Biochemist: A phenylalanine set in a loop marks this site on the ABC transporter domain of Escherichia coli CydC, and we have a nanobody directed at it.

The target reads: LTLRDVQFTYPEQSQQALKGISLQVNAGEHIAILGRTGCGKSTLLQQLTRAWDPQQGEILLNDSPIASLNEAALRQTISVVPQRVHLFSATLRDNLLLASPGSSDEALSEILRRVGLEKLLEDAGLNSWLGEGGRQLSGGELRRLAIARALLHDAPLVLLDEPTEGLDATTESQILELLAEMMREKTVLMVTHRLRGLSRFQQIIVMDNGQIIEQGTHAELLARQGRYYQFKQG

The starting nanobody reads: ELQLVESGGGLVQAGGSLTVSCAASGRTFIIEYMGWSRQAPGKERELVAVISGGGYTIYADTVKGRFTISRDNAKNTLYLQMNSLKPEDTAMYYCAAIPGLGEDTEYWGQGTQVTVSG

A model of the two together, with the target as the first chain:
Amino acid sequence: LTLRDVQFTYPEQSQQALKGISLQVNAGEHIAILGRTGCGKSTLLQQLTRAWDPQQGEILLNDSPIASLNEAALRQTISVVPQRVHLFSATLRDNLLLASPGSSDEALSEILRRVGLEKLLEDAGLNSWLGEGGRQLSGGELRRLAIARALLHDAPLVLLDEPTEGLDATTESQILELLAEMMREKTVLMVTHRLRGLSRFQQIIVMDNGQIIEQGTHAELLARQGRYYQFKQG
Amino acid sequence: ELQLVESGGGLVQAGGSLTVSCAASGRTFIIEYMGWSRQAPGKERELVAVISGGGYTIYADTVKGRFTISRDNAKNTLYLQMNSLKPEDTAMYYCAAIPGLGEDTEYWGQGTQVTVSG
Repeated sequence: LTLRDVQFTYPEQSQQALKGISLQVNAGEHIAILGRTGCGKSTLLQQLTRAWDPQQGEILLNDSPIASLNEAALRQTISVVPQRVHLFSATLRDNLLLASPGSSDEALSEILRRVGLEKLLEDAGLNSWLGEGGRQLSGGELRRLAIARALLHDAPLVLLDEPTEGLDATTESQILELLAEMMREKTVLMVTHRLRGLSRFQQIIVMDNGQIIEQGTHAELLARQGRYYQFKQG
Repeated sequence: ELQLVESGGGLVQAGGSLTVSCAASGRTFIIEYMGWSRQAPGKERELVAVISGGGYTIYADTVKGRFTISRDNAKNTLYLQMNSLKPEDTAMYYCAAIPGLGEDTEYWGQGTQVTVSG
């Protein structure tokens, strides 16, 4: 994954959301993008999924322009763990099969165990109703469901959009440990404004105002005593 | 801005058939999920059908076997074929979309009325 001078402004806005982003992500690397709300990190993910195309610059997947990929090819390449997890008014099975239509009940049950959602299998099993009048899921359970969907989709590049936002510290730690297991064999890009768990990433990108201002490992950024260091000290 | 426009609603006799459609426009190359919901007078909005970008479909129990959801990804158009219509299917039918990977905004159309007379 390569970004070269990516620039983007939302329609009917005058300020650029991305002001020239250049980044290299190699296969198997785990990259974190850290920044405050409004720094452009979510906009960057939208470029990678082609929800919006850049107005200048280019994005390459394996040396091919992402713009040359059709929808099916892009879907096979990228899994997303979204910030807001949508739960459809349907069974547990249906909510998982959306991510991987051909999965067996055994595969679905195993994924639920891997993500720590085996309690959902009690009573009606995969036929458990998640719609109105059914089982309500906590914020942590919703995140685990989104991770289960990503594991079932099984794409080589995983995009994590604020995966622990709104969670208490205990639940956040549990989700971060689960993500570490999932990422073991994947290329990963995580956007976050939270500092917890970043020491395990091969690169940390600090964004501000649509720009990359710092880049390096946890140890390197602490040694530089710049913006990342200041966030860690707070 | 992603915009959704429904069409094809109308009056139909019980037992008849009707197709409604939803055209998506405005910006998005990839729409991850699209679906239909309906709201009958005095009732809450309920899910009718969902289709993913990969083609997996979900139907409410009340319409299974009678309704078929489909989409044309090249045209960004969603369809709902409704067969064996019943008076209970009378409702305003809304198109919805969750556009893409990494996007968490849900978009809705203004709806198209389907009325089934007994």

Structural biologist: Every structure and outcome here is predicted, not measured. Numbering runs sequentially along each chain, without an antibody scheme, and each step is compared with the incumbent, the best design so far.

Biochemist: What does L101Y in CDR3 do?

Structural biologist: It scores level with the start. Leucine and tyrosine both lie against the target's Thr49 and Val80. Tyrosine adds hydrogen bonds to Thr49 and Arg75, but polar contacts lost elsewhere may offset them.

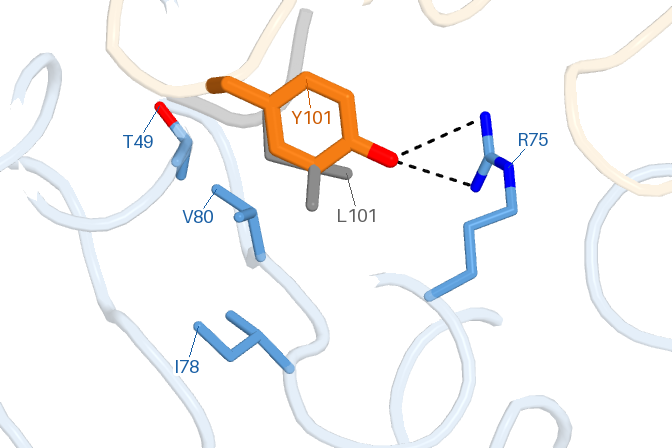
L101Y, with the old side chain gray, the new one orange, and target residues including Thr49, Arg75 and Val80 blue. The close-ups each come from a single predicted structure, whose polar contacts are dashed; some don't hold up in repeat predictions, and the text doesn't count them.

Biochemist: And a small polar residue there, L101S?

Structural biologist: Predicted binding hardly moves. Serine still reaches the target's Thr49 and Val80 and hydrogen-bonds to Thr49, so bulk seems optional here. Leucine stays.

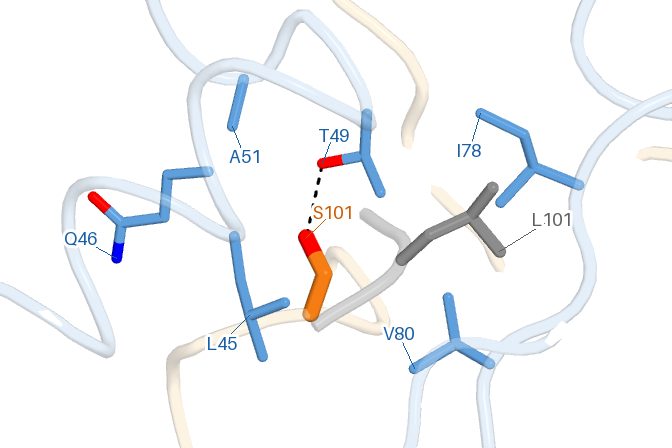
L101S beside the target's Thr49 and Val80.

Biochemist: What about Y56L in CDR2?

Structural biologist: It is predicted to destabilize the complex severely. Tyr56 rests against the target's Asp94, Leu97, Leu98 and Pro101 and hydrogen-bonds to Asp94. Leucine has neither the broad ring nor the hydroxyl, a plausible cause, but the variant cannot be placed reliably, so its contacts are unknown.

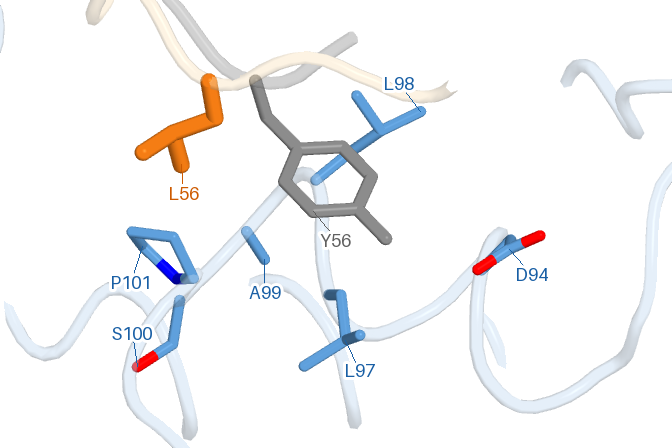
Y56L with the target's Asp94, Leu97, Leu98 and Pro101.

Biochemist: How does I31N/G102R, spanning CDR1 and CDR3, fare?

Structural biologist: The pair is computed to be neutral. Gly102 only grazes the target, whereas arginine hydrogen-bonds to its Ser42 and Gln83 and, through the backbone, Asp161. Meanwhile binder position 31 loses its backbone hydrogen bond to the target's Arg75. The effects may cancel, or both may be small.

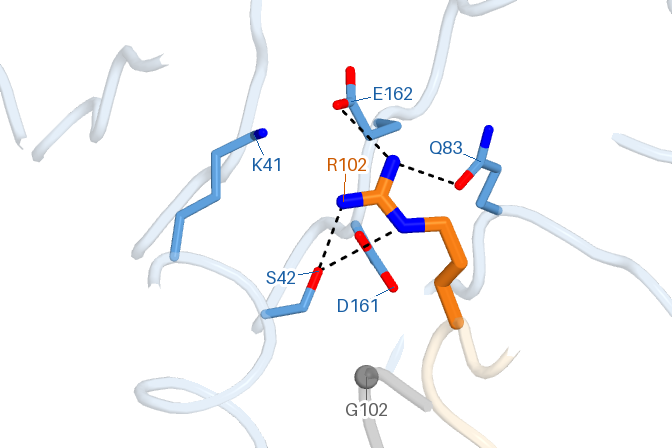
G102R near the target's Ser42, Gln83 and Asp161, with the old binder overlaid on the new pose.

Biochemist: Suppose CDR3 loses a charge, with D104A?

Structural biologist: The modelled interface holds steady. Asp104 forms a salt bridge with the target's Arg84, which alanine merely brushes. That bridge apparently contributes little, as is common when water competes for charged groups.

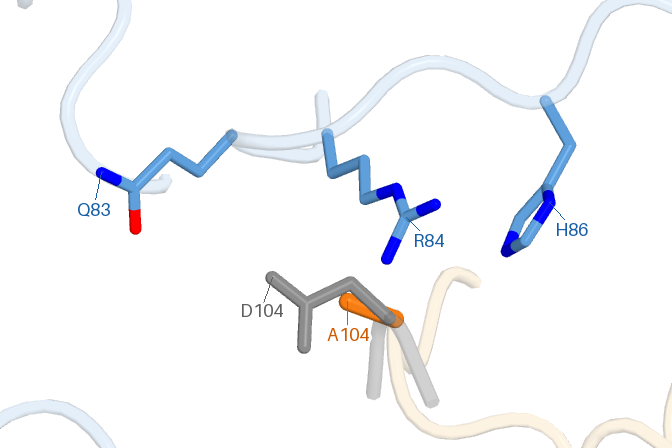
D104A beside the target's Arg84 and His86.

Biochemist: What comes of I30F/G53A, in CDR1 and CDR2?

Structural biologist: It ties with the incumbent. Ile30 leans on the target's helical Glu71 and Leu74; phenylalanine keeps Glu71 and trades Leu74 for Arg75. Ala53 also meets Arg75, adding a backbone hydrogen bond as the binder's Ile31 loses its own. Contacts seem simply to be redistributed.

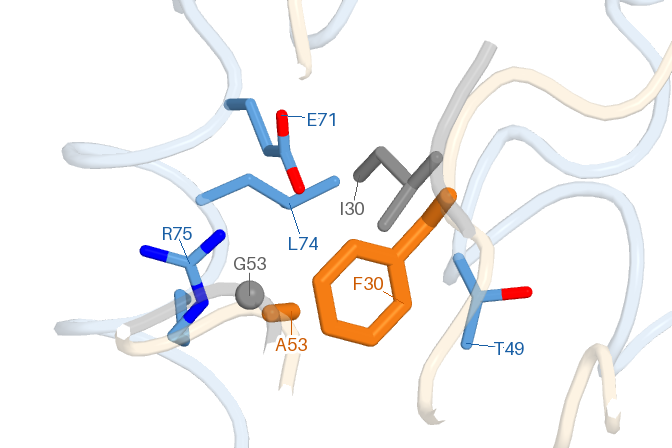
I30F/G53A with the target's Glu71, Leu74 and Arg75.

Biochemist: And G53E/Y56M, both in CDR2?

Structural biologist: That is a far poorer predicted binder. Glu53 touches the target's Arg75 without forming a salt bridge. Met56 retains the hydrophobic contacts with Leu97, Leu98 and Pro101 but loses Asp94, hydrogen bond included. Given Y56L, I suspect the missing tyrosine, although this step cannot separate the changes.

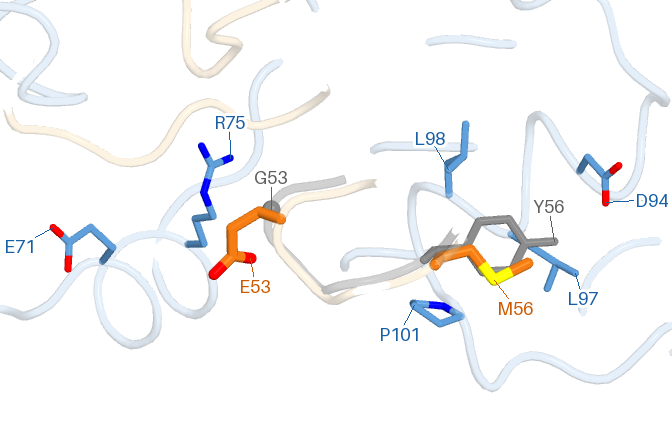
G53E/Y56M with the target's Arg75, Asp94 and Leu98.

Biochemist: What does a positive charge, G53R, give?

Structural biologist: No appreciable shift in predicted binding. Glycine scarcely reaches the target's Glu71 and Arg75. Arginine forms a salt bridge with the former but sits close to the latter, so repulsion may cancel the attraction.

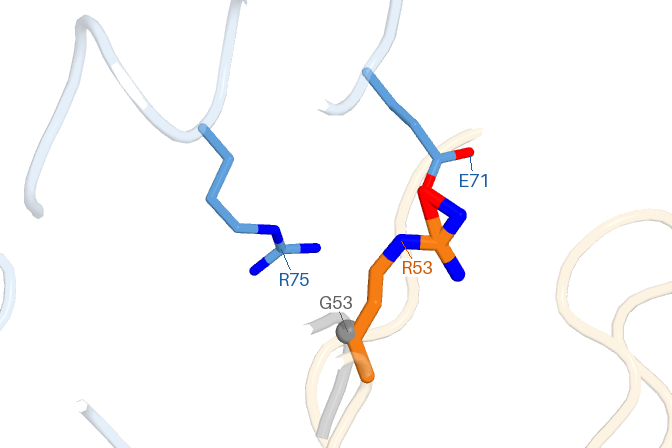
G53R beside the target's Glu71 and Arg75.

Biochemist: How about larger hydrophobic residues in CDR2 and CDR3, V50I/L101F?

Structural biologist: It scores alongside the incumbent. Ile50 meets the target's Phe88 just as valine does. Phe101 extends beyond Thr49 and Val80 to Leu45 and Gln46, while the binder's Asp104 lets go of the target's Arg84. Covering more of that helix brings no evident net gain.

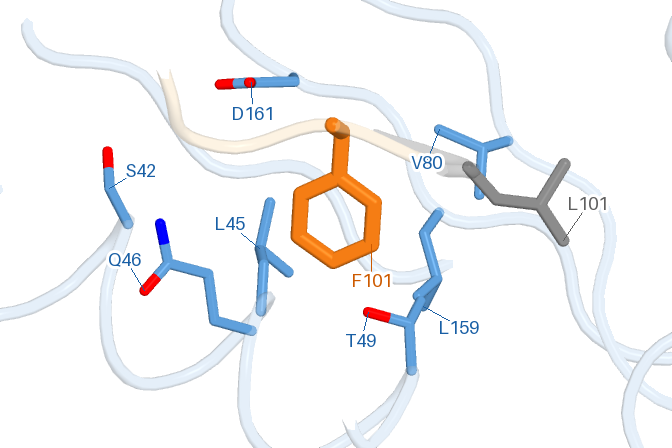
L101F near the target's Leu45, Gln46, Thr49 and Val80, with the old binder superimposed on the new pose.

Biochemist: And E106S in CDR3?

Structural biologist: The computed effect is negligible. Glu106 only skims the target's His86, and serine has no consistent partner, as fits a peripheral position.

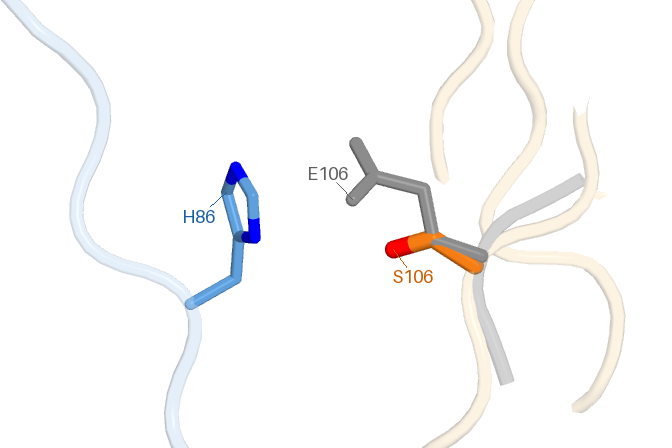
E106S with the target's His86.

Biochemist: What happens with I58Y in CDR2?

Structural biologist: The modelled interface deteriorates. Ile58 fits against the target's Ala90, Asp94 and Leu98. Tyrosine gains a hydrogen bond to the backbone of Ser89 but gives up Leu98, suggesting that the compact hydrophobic fit is worth more than the added bond.

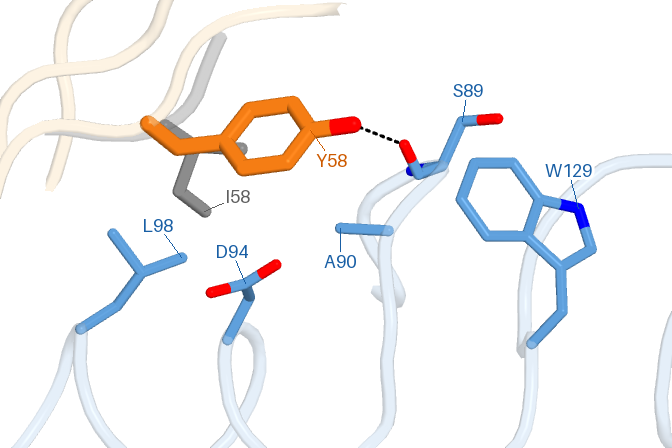
I58Y among the target's Ser89, Ala90, Asp94 and Leu98.

Biochemist: What does G53A do by itself?

Structural biologist: It is an equivalent predicted binder. Like glycine, alanine makes only glancing contact with the target's Glu71 and Arg75. The methyl group seems tolerated without adding anything.

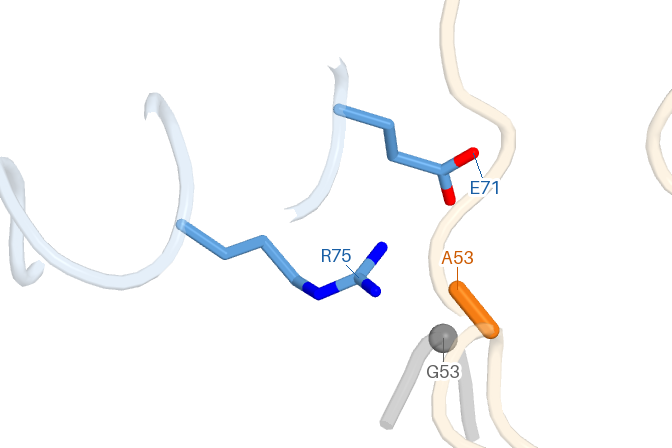
G53A near the target's Glu71 and Arg75.

Biochemist: And I30L/I58K?

Structural biologist: The combination is computed to be unfavorable, so the start remains the incumbent. Leu30 leaves the target's Glu71 but contacts Thr49, Leu74 and Arg75, with a main-chain hydrogen bond to Thr49. Lys58 forms a salt bridge with Asp94 while abandoning Ala90 and Leu98. Losing Leu98 echoes I58Y, though either change could be responsible.

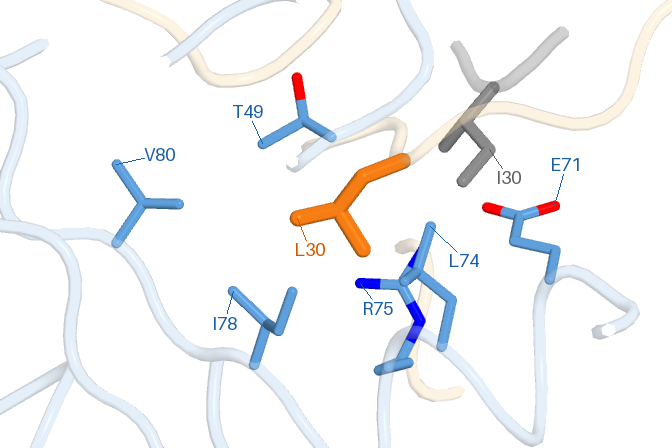
I30L with the target's Thr49, Glu71, Leu74 and Arg75.

Biochemist: How does I98Y in the binder's CDR3 compare?

Structural biologist: It is predicted to stabilize the complex and becomes the incumbent. Tyrosine has the same target partners as isoleucine, His86 and Phe88, so the contacts alone do not explain the gain. Perhaps its flat ring fits those two rings more closely. The binder's Asp104 loses its salt bridge to the target's Arg84, which again looks dispensable.

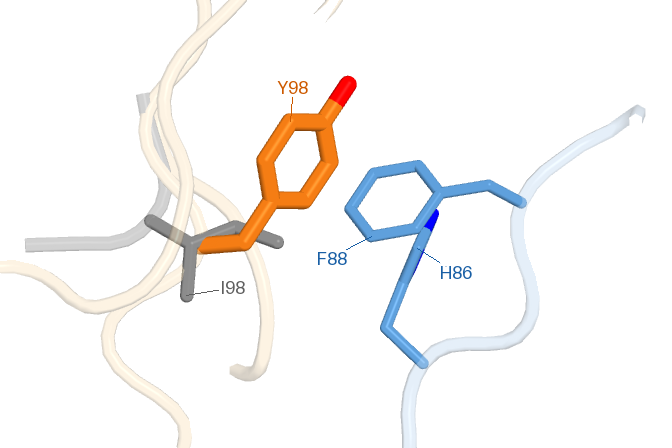
I98Y beside the target's His86 and Phe88.

Biochemist: With Tyr98 in place, what does G100P do?

Structural biologist: It scores above the incumbent and is carried forward. Gly100 hardly touches the target's Pro82, whereas proline settles against Val80, and the binder's Ile31 picks up contacts with the target's Thr49 and Arg75. Proline offers nonpolar surface and restricts the backbone, so it may both fill space and steady CDR3.

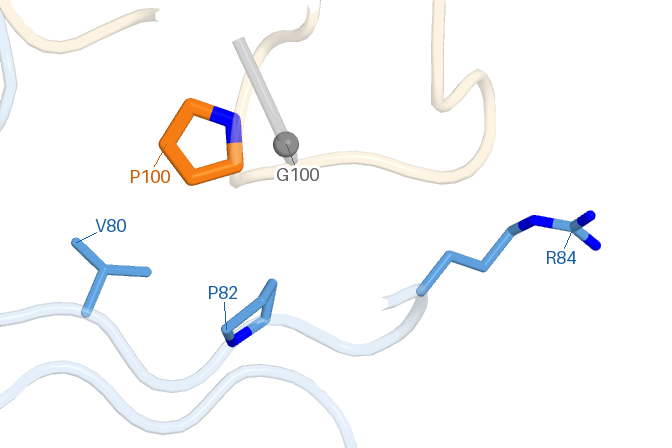
G100P with the target's Val80, Pro82 and Arg84.

Biochemist: And I30G/P99V on that background?

Structural biologist: The modelled interface improves, and both changes are kept, even though each gives up contacts. Gly30 loses isoleucine's hold on the target's Glu71 and Leu74, and Val99 in CDR3 loses proline's backbone hydrogen bond to His86. However, the binder's Phe29 now lies against the target's Arg50, Asn70 and Glu71. Greater backbone freedom may let the loops resettle, but neither change can be credited alone.

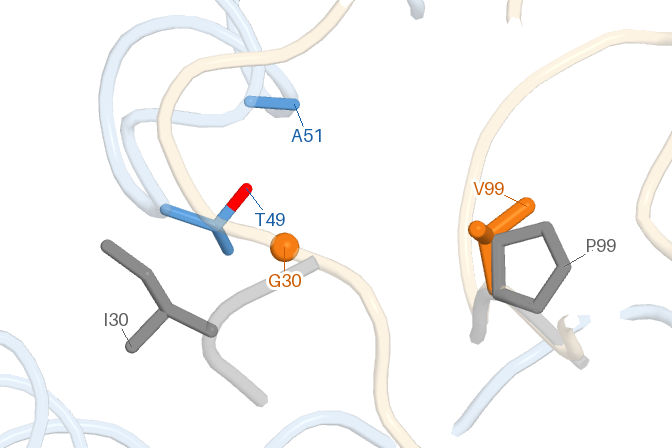
I30G/P99V with the target's Thr49 and Ala51, the old binder laid over the new pose.

Biochemist: Which design ranks highest overall?

Structural biologist: The one carrying I30G/I98Y/P99V/G100P. It is a far better predicted binder than the start, with a confidently modelled interface.

Its sequence is: ELQLVESGGGLVQAGGSLTVSCAASGRTFGIEYMGWSRQAPGKERELVAVISGGGYTIYADTVKGRFTISRDNAKNTLYLQMNSLKPEDTAMYYCAAYVPLGEDTEYWGQGTQVTVSG

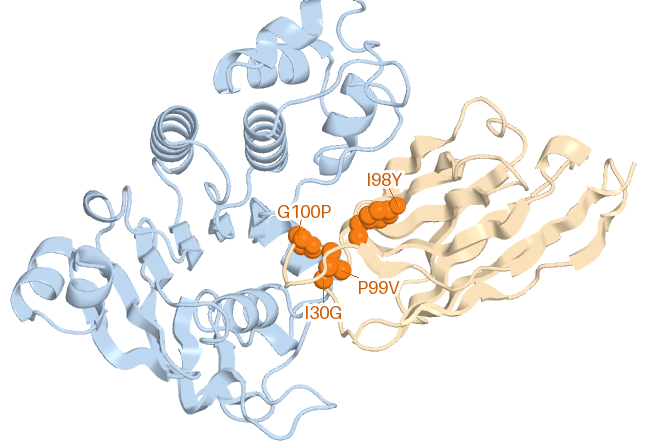
The whole final complex, with the target pale blue, the binder pale orange and side chains differing from the start as orange spheres.

Biochemist: So what does this target want from a binder?

Structural biologist: In CDR2, the predictions favor tyrosine at 56, covering the target's Leu97, Leu98 and Pro101 while hydrogen-bonding to Asp94, and a compact hydrophobic residue such as isoleucine at 58. Every variant replacing either scores below its incumbent.

In CDR3, they favor an aromatic tyrosine at 98 against the target's His86 and Phe88, the latter also contacted by the binder's Tyr33 and Val50, and proline at 100 against the target's Val80. Glycine at 30 and valine at 99 are supported only as a pair. Binder position 101 accepts varied side chains, and 104 and 106 need not be acidic.

The predictions argue against trading away contact with the target's Leu98 for a new hydrogen bond or salt bridge. Across this site, they favor well-fitting rings and nonpolar surfaces over extra charge pairs.